Design review of an antibody Fv against a bacterial DUF6794 domain-containing protein

The starting design was an Fv modelled against a bacterial DUF6794 domain-containing protein, at a largely helical site. Every structure and outcome here was computed, and none was confirmed by experiment.

Target sequence: MVDWNYPRTVDQAVERLISDLSLKDRVYVANLAREDLYLIHISLRSHIGQELGLWSGNKDLIESCRVMSGSPELRADQCPAVILEALWKKLRETHTLREVENKGFRQCGQ

Starting design: VH: QVQLVQSGAEVRKPGASVKVSCKASGDTFSLYEISWVRQAPGQGLEWMGGIYLITGRTNYAQAFQGRVTITANESTSTAYMELSSLRSEDTAIYYCARGEFFTGKAGYWGAGTLVTVSS VL: DIQMTQSPSTLSASIGDRVTITCRASEGISNYLAWYQQKPGKAPKLLIYKASNLQSGAPSRFSGSGSGTDFTLTISSLQPDDFATYYCQQLDSNPETFGGGTKLEIK

Predicted structure:
Amino acid sequence: MVDWNYPRTVDQAVERLISDLSLKDRVYVANLAREDLYLIHISLRSHIGQELGLWSGNKDLIESCRVMSGSPELRADQCPAVILEALWKKLRETHTLREVENKGFRQCGQ
Amino acid sequence: QVQLVQSGAEVRKPGASVKVSCKASGDTFSLYEISWVRQAPGQGLEWMGGIYLITGRTNYAQAFQGRVTITANESTSTAYMELSSLRSEDTAIYYCARGEFFTGKAGYWGAGTLVTVSS
Amino acid sequence: DIQMTQSPSTLSASIGDRVTITCRASEGISNYLAWYQQKPGKAPKLLIYKASNLQSGAPSRFSGSGSGTDFTLTISSLQPDDFATYYCQQLDSNPETFGGGTKLEIK
């Protein structure tokens, strides 16, 4: 059960998830409103937990989630929400478009 | 156990509109993209457009921009494609397909809806 | 728009042959490429997703490879059930374009 492939920090987890998203899906997530994250979280919770070893005792990632959220009692089943919000924030830095002003040009895929 | 059930065959005259439905069952409807793909007799597959179900955001192929409208009703788990100003070359089988986040696959397809445009 | 050039358009082969079909994207699509099998009067059936992952229920004689712009579908030993038309599709960017198809016929 020791698997070095699991990310150990929220930042590493986010980079793993970004590498699995197509360009069109990265743009889609980046342009979600915050309230839409709740719907995405409900549906992606199991996938995120499985892919990142949260159900398999990835203590380092859980601790990283605790530090990032300021919640020292955070459980493994609460970590996907922390990771999803971090993913969303990261994608907004690189894939959000100024839609009206930039219709003729896009920076895709960075 | 996801199943995509499409509405029945349609016959229309040139200049009319047609609206095809695609009902999904099984998984949570709002997480997926529903795409519409058509195939004219003896021809290849042509992507028309898609809708992200949670937000209603649509994307259309340039060839159909202005003639196609894709919508969804989350309460009935149904997506719709409406094609206007029909021409005889719009005669085709119209498929819906469901895409998934993180996998880049469209693993579930409807059986298709034949739309015939003739005078 | 990303163009998908699929070759050959028609391929004749015998049962037991190793068959290779190629697809080239006009721009890099990473590994966001799918392969489909379609029989007359039926919807396309997914065989390969993300360039190399075999879909559940697809026969193990099918394999996919490639990344970036150049992709292949291989059938290691052709069976009677494999005579069909094959399509690639890129799913990296909208519009999610298809290749022109390869009709695989019995020799």

Heavy and light chain residues carry the prefixes H: and L:, and target residues carry none. Numbering is sequential along each chain rather than following an antibody scheme.

In CDR-H3, H:F101 lay against D25 and Y28, and H:F102 against L17, D20, L21, L44 and H47. H:L31 covered I40 and S43, while CDR-H2 gathered around Y28. L:Y32 and L:D92 hydrogen-bonded to the target backbone between D20 and K24. H:E33 and L:E96 formed salt bridges with K24, and L:K50 with D20. Each design below was built from, and compared with, the best so far, called the working design.

Design 1. L:Y32F was predicted to outperform the starting design. The CDR-L1 tyrosine had hydrogen-bonded to the backbone of D20, L21 and S22, whereas phenylalanine simply packed against those residues. The hydroxyl's bonds may not have repaid the cost of taking polar groups out of water. This became the working design.

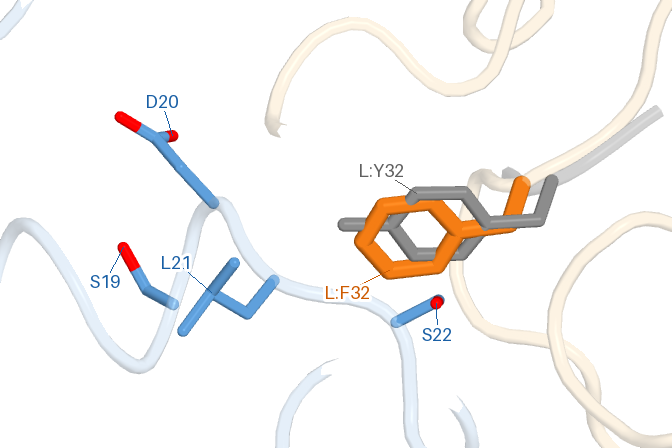
L:Y32F beside target S19 to S22, with the old side chain gray, the new one orange and target residues blue. Each close-up shows one of several predicted models, with close polar atoms joined by dashes; the text counts only contacts that most of the models share.

Design 2. Modelled binding after H:F29L/L:L91D/L:E96G stayed about level, and the mutations were set aside. In CDR-L3, glycine gave up the salt bridge from L:E96 to K24, while the new L:D91 formed one, so one acid may have stood in for the other. H:29 only grazed S43 with either side chain.

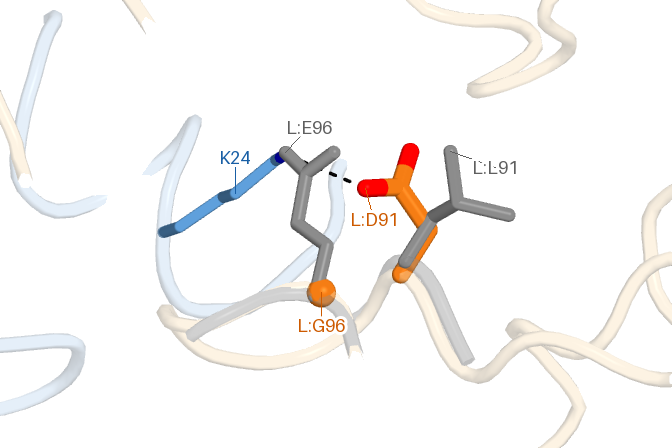
L:L91D/L:E96G around target K24.

Design 3. The predicted effect of H:L31N/H:Y52H/H:R57T was improved target engagement. In CDR-H1, asparagine kept leucine's packing on I40 and S43, lost L44, and added a hydrogen bond to S43. In CDR-H2, histidine lost tyrosine's bond to D25, positions 52 and 57 both stayed against Y28, and H:T55 reached D36. A polar partner plausibly suited S43, but no mutation could be credited alone. All three were carried forward.

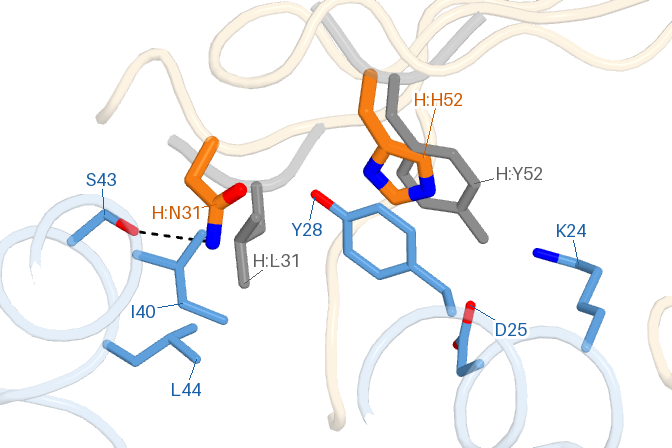
H:L31N/H:Y52H among target K24, D25, Y28, I40, S43 and L44.

Design 4. L:D92Q was predicted to roughly match the working design and was not kept. Glutamine preserved the hydrogen bonds to the backbone of L23 and K24 and added packing on L23. Much of this CDR-L3 contact ran from main chain to main chain, which probably explains the tolerance.

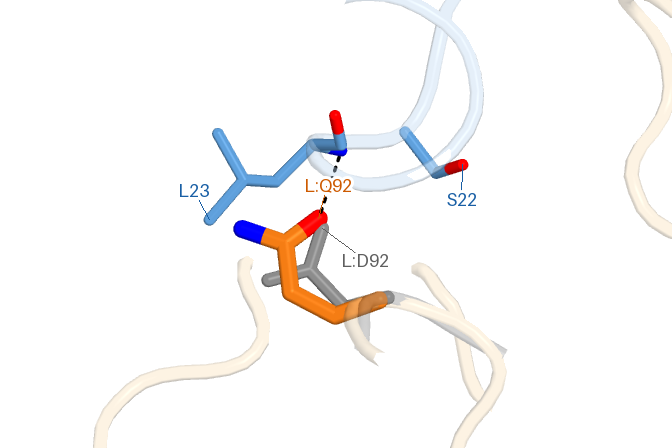
L:D92Q next to target S22 and L23.

Design 5. Per the model, binding after L:K50R moved neither clearly up nor down, so lysine stayed. Arginine retained the CDR-L2 salt bridge with D20 but lost the hydrogen bond to its backbone, and H:N31 picked up L44. Either positive side chain seemed to serve here.

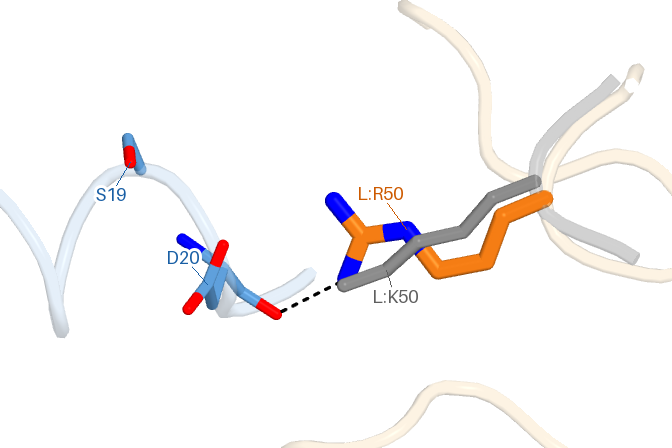
L:K50R near target S19 and D20.

Design 6. With H:F101S/H:F102H/L:L91R, predicted engagement was reduced, and the set was dropped. H:F101 had covered L21, D25, Y28, V29 and L44, but serine only brushed L21 and D25. Histidine at H:102 kept L44 and H47 while losing L17 and L21. Arginine brought positive charge close to K24, and the Fv shifted. Lost hydrophobic burial and charge repulsion could both have contributed.

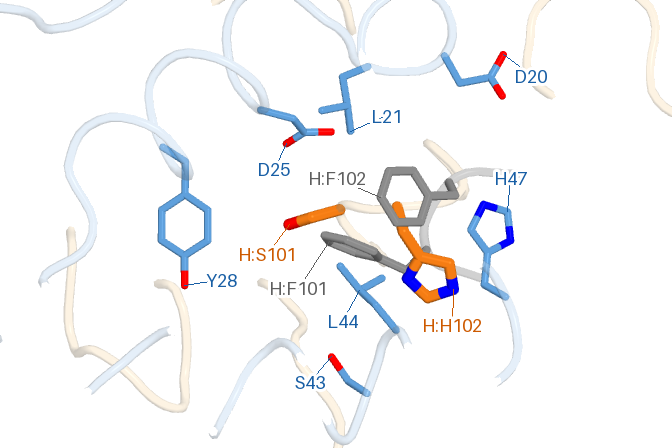
H:F101S/H:F102H with target D20, L21, D25, Y28, S43, L44 and H47.

Design 7. H:T57R/L:F32H/L:N94Y was predicted to outperform the working design. The restored arginine reached the target's N31 and hydrogen-bonded to its backbone, where threonine had rested on Y28. Histidine kept a ring against L21 and S22 and bonded to the S22 backbone. Tyrosine packed on K24, as asparagine had. The Fv repositioned, with H:N31 leaving I40 for Y28 and L39, H:T55 losing a bond to Y28, and H:E33 losing its salt bridge. The gain could not be assigned to one mutation, and all three entered the working design.

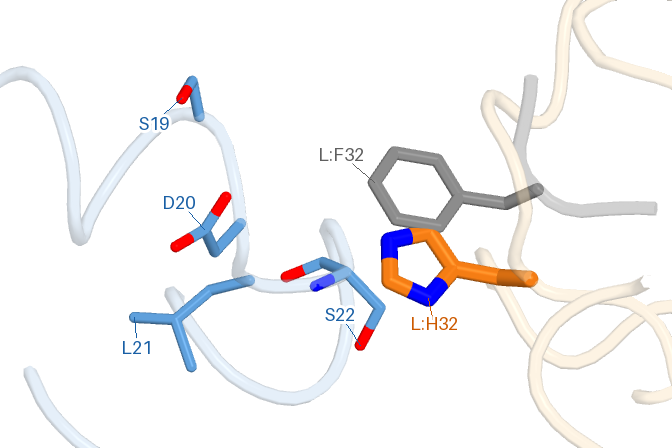
L:F32H alongside target S19 to S22.

Design 8. Modelled binding after H:N31L/H:H52Y/L:H32Y fell sharply, and these returns to the starting residues were discarded. Leucine packed on Y28, I40 and L44 but could not make asparagine's side-chain hydrogen bonds. The tyrosines regained their bonds to D25 and the D20 to S22 backbone, while H:F101 lost I40 and S43, and H:F102 lost its backbone bond to D25. The bulkier rings may have kept CDR-H3 from seating as closely.

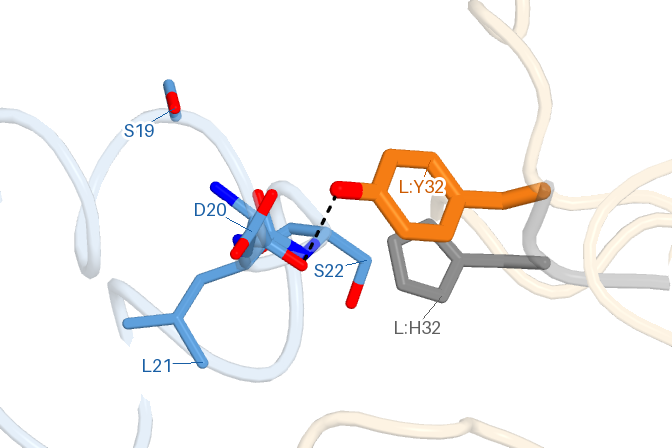
L:H32Y facing target S19 to S22.

Design 9. H:F101Y reduced predicted engagement and was not adopted. Phenylalanine had contacted L21, D25, Y28, V29, I40, S43 and L44, whereas tyrosine kept only Y28. The pose changed, and H:F102 moved from D20 and H47 toward D25 and Y28. This largely hydrophobic pocket apparently had no good place for a hydroxyl.

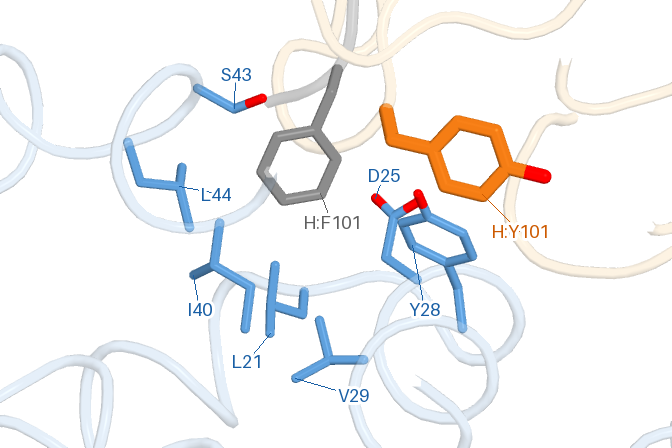
H:F101Y amid target L21, D25, Y28, V29, I40, S43 and L44.

Design 10. H:F102L was predicted to underperform the working design, which stood. Leucine held L21 and L44 but lost D20, H47 and the backbone hydrogen bond to D25. Its neighbor H:F101 also lost I40 and S43. Hydrophobicity alone seemed insufficient, and the broad ring may have helped seat the whole loop tip.

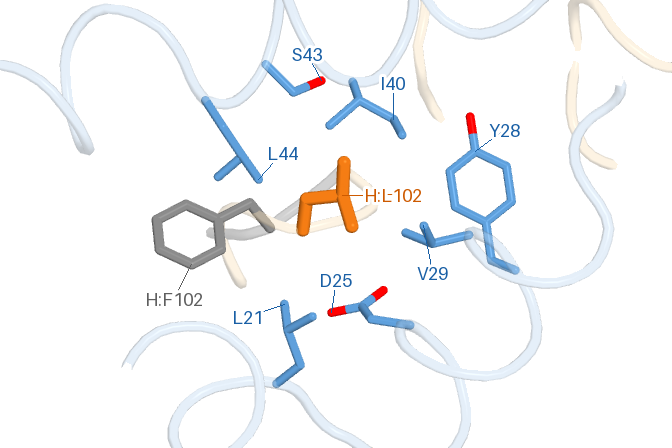
H:F102L with target L21, D25, Y28, V29, I40, S43 and L44.

Design 11. Per the model, binding after H:N31L/L:H32Y/L:D92Y dropped steeply, and the set was rejected. Leucine lost the hydrogen bonds to Y28 and S43 and made only glancing contact as the Fv shifted. L:Y32 bonded to the backbone of D20 and S22, and L:Y92 packed on S22 and L23 while keeping the main-chain pairing. H:E33 regained K24, but H:F101 lost S43. Design 8 shared H:N31L/L:H32Y, which cast suspicion on that pair without separating its members.

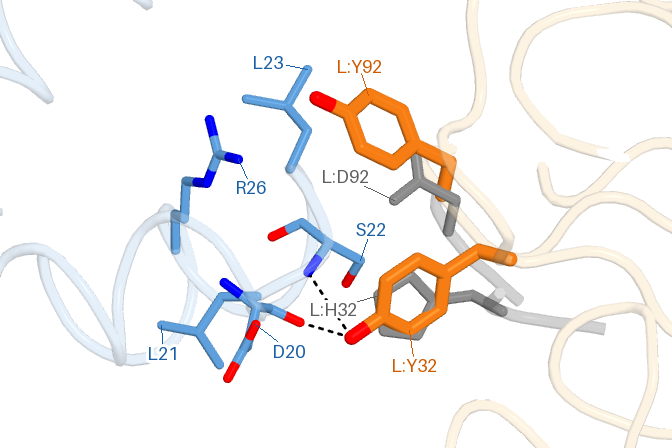
L:H32Y/L:D92Y near target D20 to L23 and R26.

Design 12. The predicted effect of H:H52L was weaker engagement, so histidine stayed. Both side chains packed on Y28, but the pose moved, H:N31 lost L39, and L:S93 lost L23. The local contact did not explain the decline, although a small flat ring may position the Fv better than a branched chain.

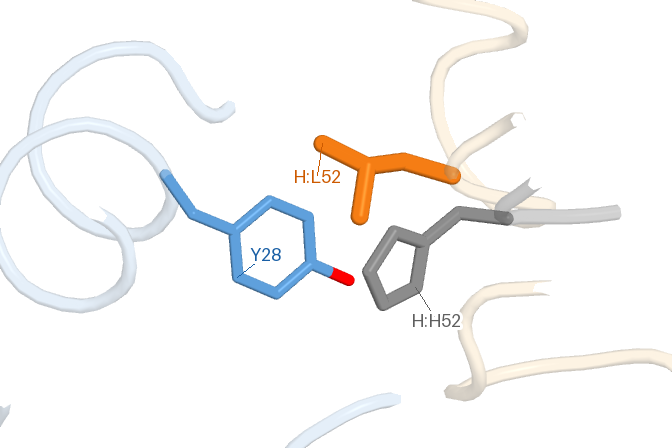
H:H52L against target Y28.

Design 13. H:I54L/H:F102L/L:D92N was predicted to fall short of the working design and was dropped. H:54 still packed on L39, and L:92 kept its backbone bonds. Leucine at H:102 again lost D20, D25 and H47, and the shifted pose cost H:N31 its packing on Y28 and L39, and H:F101 its contact with L21. Given design 10, H:F102L was the likeliest cause.

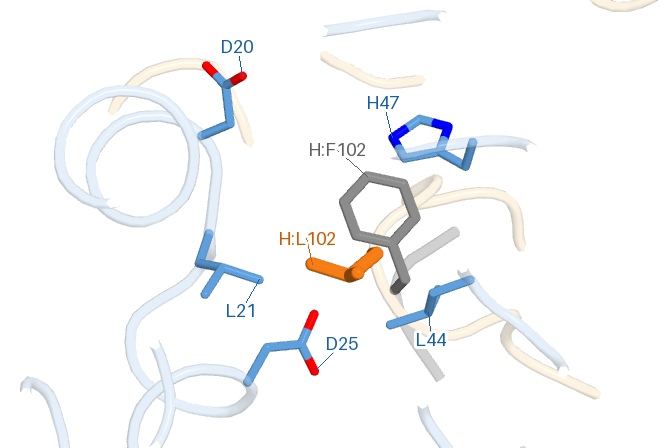
H:F102L among target D20, L21, D25, L44 and H47.

Design 14. Modelled binding after H:F101Y/L:K50T/L:Y94V moved downward, and none was kept. Tyrosine at H:101 touched only K24 and Y28, the pose shifted, and H:F102 again left D20 and H47. Threonine gave up what had become a marginal contact with D20, and valine still packed on K24. The resemblance to design 9 pointed to H:F101Y.

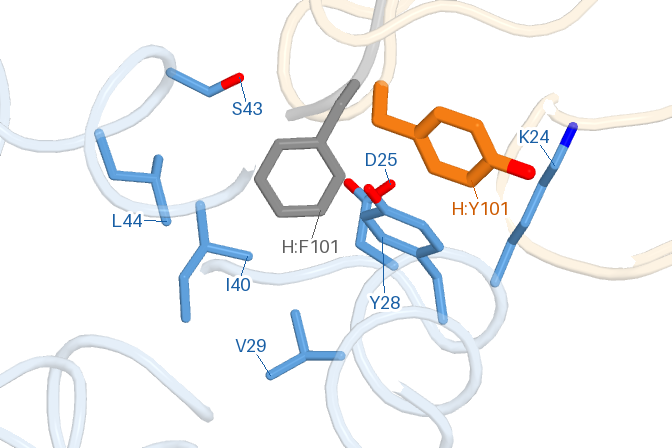
H:F101Y with target K24, D25, Y28, V29, I40, S43 and L44.

Design 15. Predicted engagement was reduced with H:N31T/L:D92Q/L:Y94P, leaving the working design in place. Threonine lost asparagine's hydrogen bonds and scarcely reached Y28 and L39. Glutamine kept the main-chain pairing and proline still touched K24, but the Fv moved. Since L:D92Q had been neutral in an earlier background, the shorter side chain at H:31 or proline's constraint on CDR-L3 seemed more likely to be responsible.

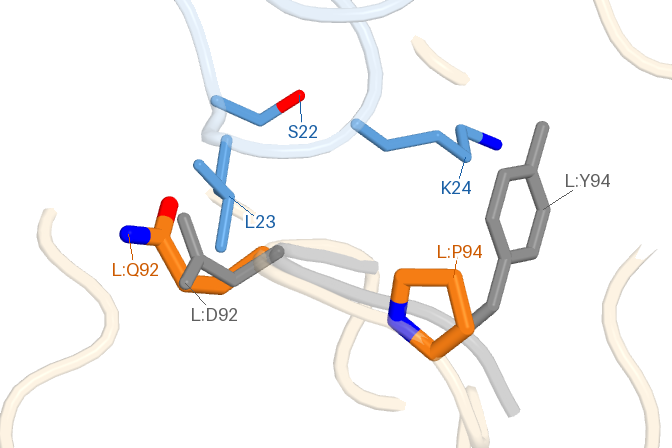
L:D92Q/L:Y94P along target S22, L23 and K24.

Design 16. H:F102I was predicted to underperform the working design and was set aside. Isoleucine reached L21, L44 and H47 but lost D20 and the backbone bond to D25. The pose changed, and H:F101 lost L21 and S43. As with leucine, an aliphatic side chain seemed to give the neighboring ring poorer support.

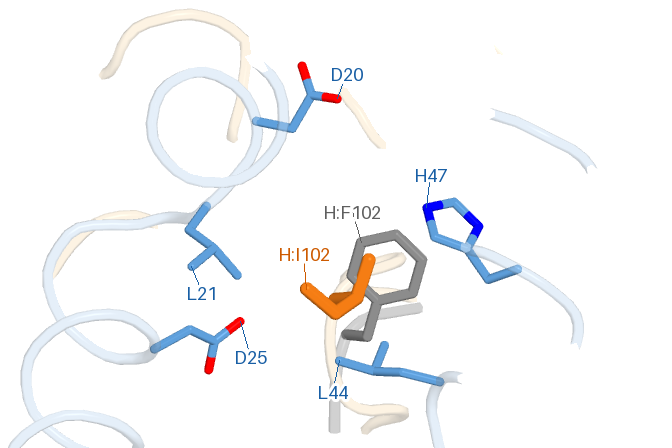
H:F102I beside target D20, L21, D25, L44 and H47.

Design 17. Per the model, binding after H:N31D/L:L91G/L:Y94R declined, and the set was not retained. Aspartate kept a hydrogen bond to Y28, bonded to S43 through backbone, and traded L39 for I40. L:91 remained peripheral, while arginine at L:94 placed like charge against K24. The Fv shifted, and H:F101 lost L21, I40 and S43. Repulsion and a new charge beside hydrophobic residues were both plausible costs.

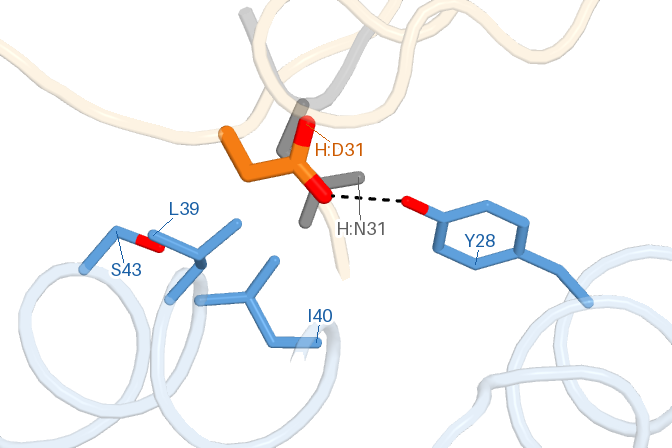
H:N31D among target Y28, L39, I40 and S43.

Design 7 was the best overall. It differed from the start by H:L31N/H:Y52H/L:Y32H/L:N94Y, was predicted to bind far better, and had a confidently modelled interface.

Final design: VH: QVQLVQSGAEVRKPGASVKVSCKASGDTFSNYEISWVRQAPGQGLEWMGGIHLITGRTNYAQAFQGRVTITANESTSTAYMELSSLRSEDTAIYYCARGEFFTGKAGYWGAGTLVTVSS VL: DIQMTQSPSTLSASIGDRVTITCRASEGISNHLAWYQQKPGKAPKLLIYKASNLQSGAPSRFSGSGSGTDFTLTISSLQPDDFATYYCQQLDSYPETFGGGTKLEIK

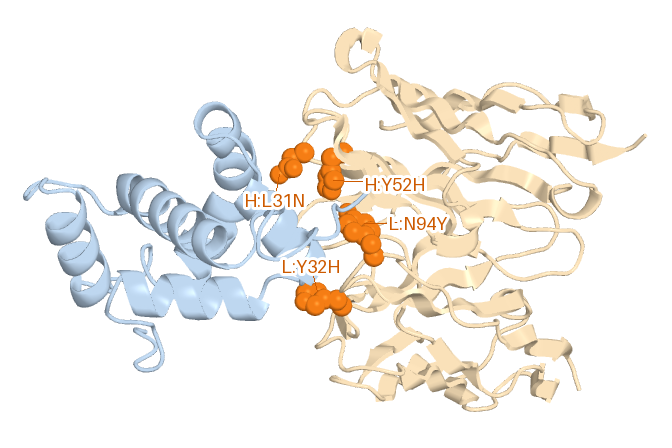
The final complex, with the target pale blue, the binder pale orange and side chains that differ from the start as orange spheres.

The predictions favored phenylalanine at both H:101 and H:102, covering the hydrophobic surface around L21, V29, I40 and L44 and reaching Y28 and H47. Around this core they favored histidine at H:52 against Y28, and a ring without a hydroxyl at L:32 against L21 and S22. Asparagine at H:31, bonding to Y28 and S43, arginine at H:57, reaching the target's N31, and tyrosine at L:94, lying on K24, were supported only in combination. L:92 paired with the L23 and K24 backbone and tolerated glutamine, while L:E96 supplied an acid for K24.

The predictions argued against tyrosine at H:101, aliphatic residues at H:102 and leucine at H:52. With less certainty about individual causes, they also disfavored positive charge near K24 and, most strongly, leucine at H:31 together with tyrosine at L:32. Extra hydrogen bonds or salt bridges did not rescue designs in which the two CDR-H3 phenylalanines lost their packing.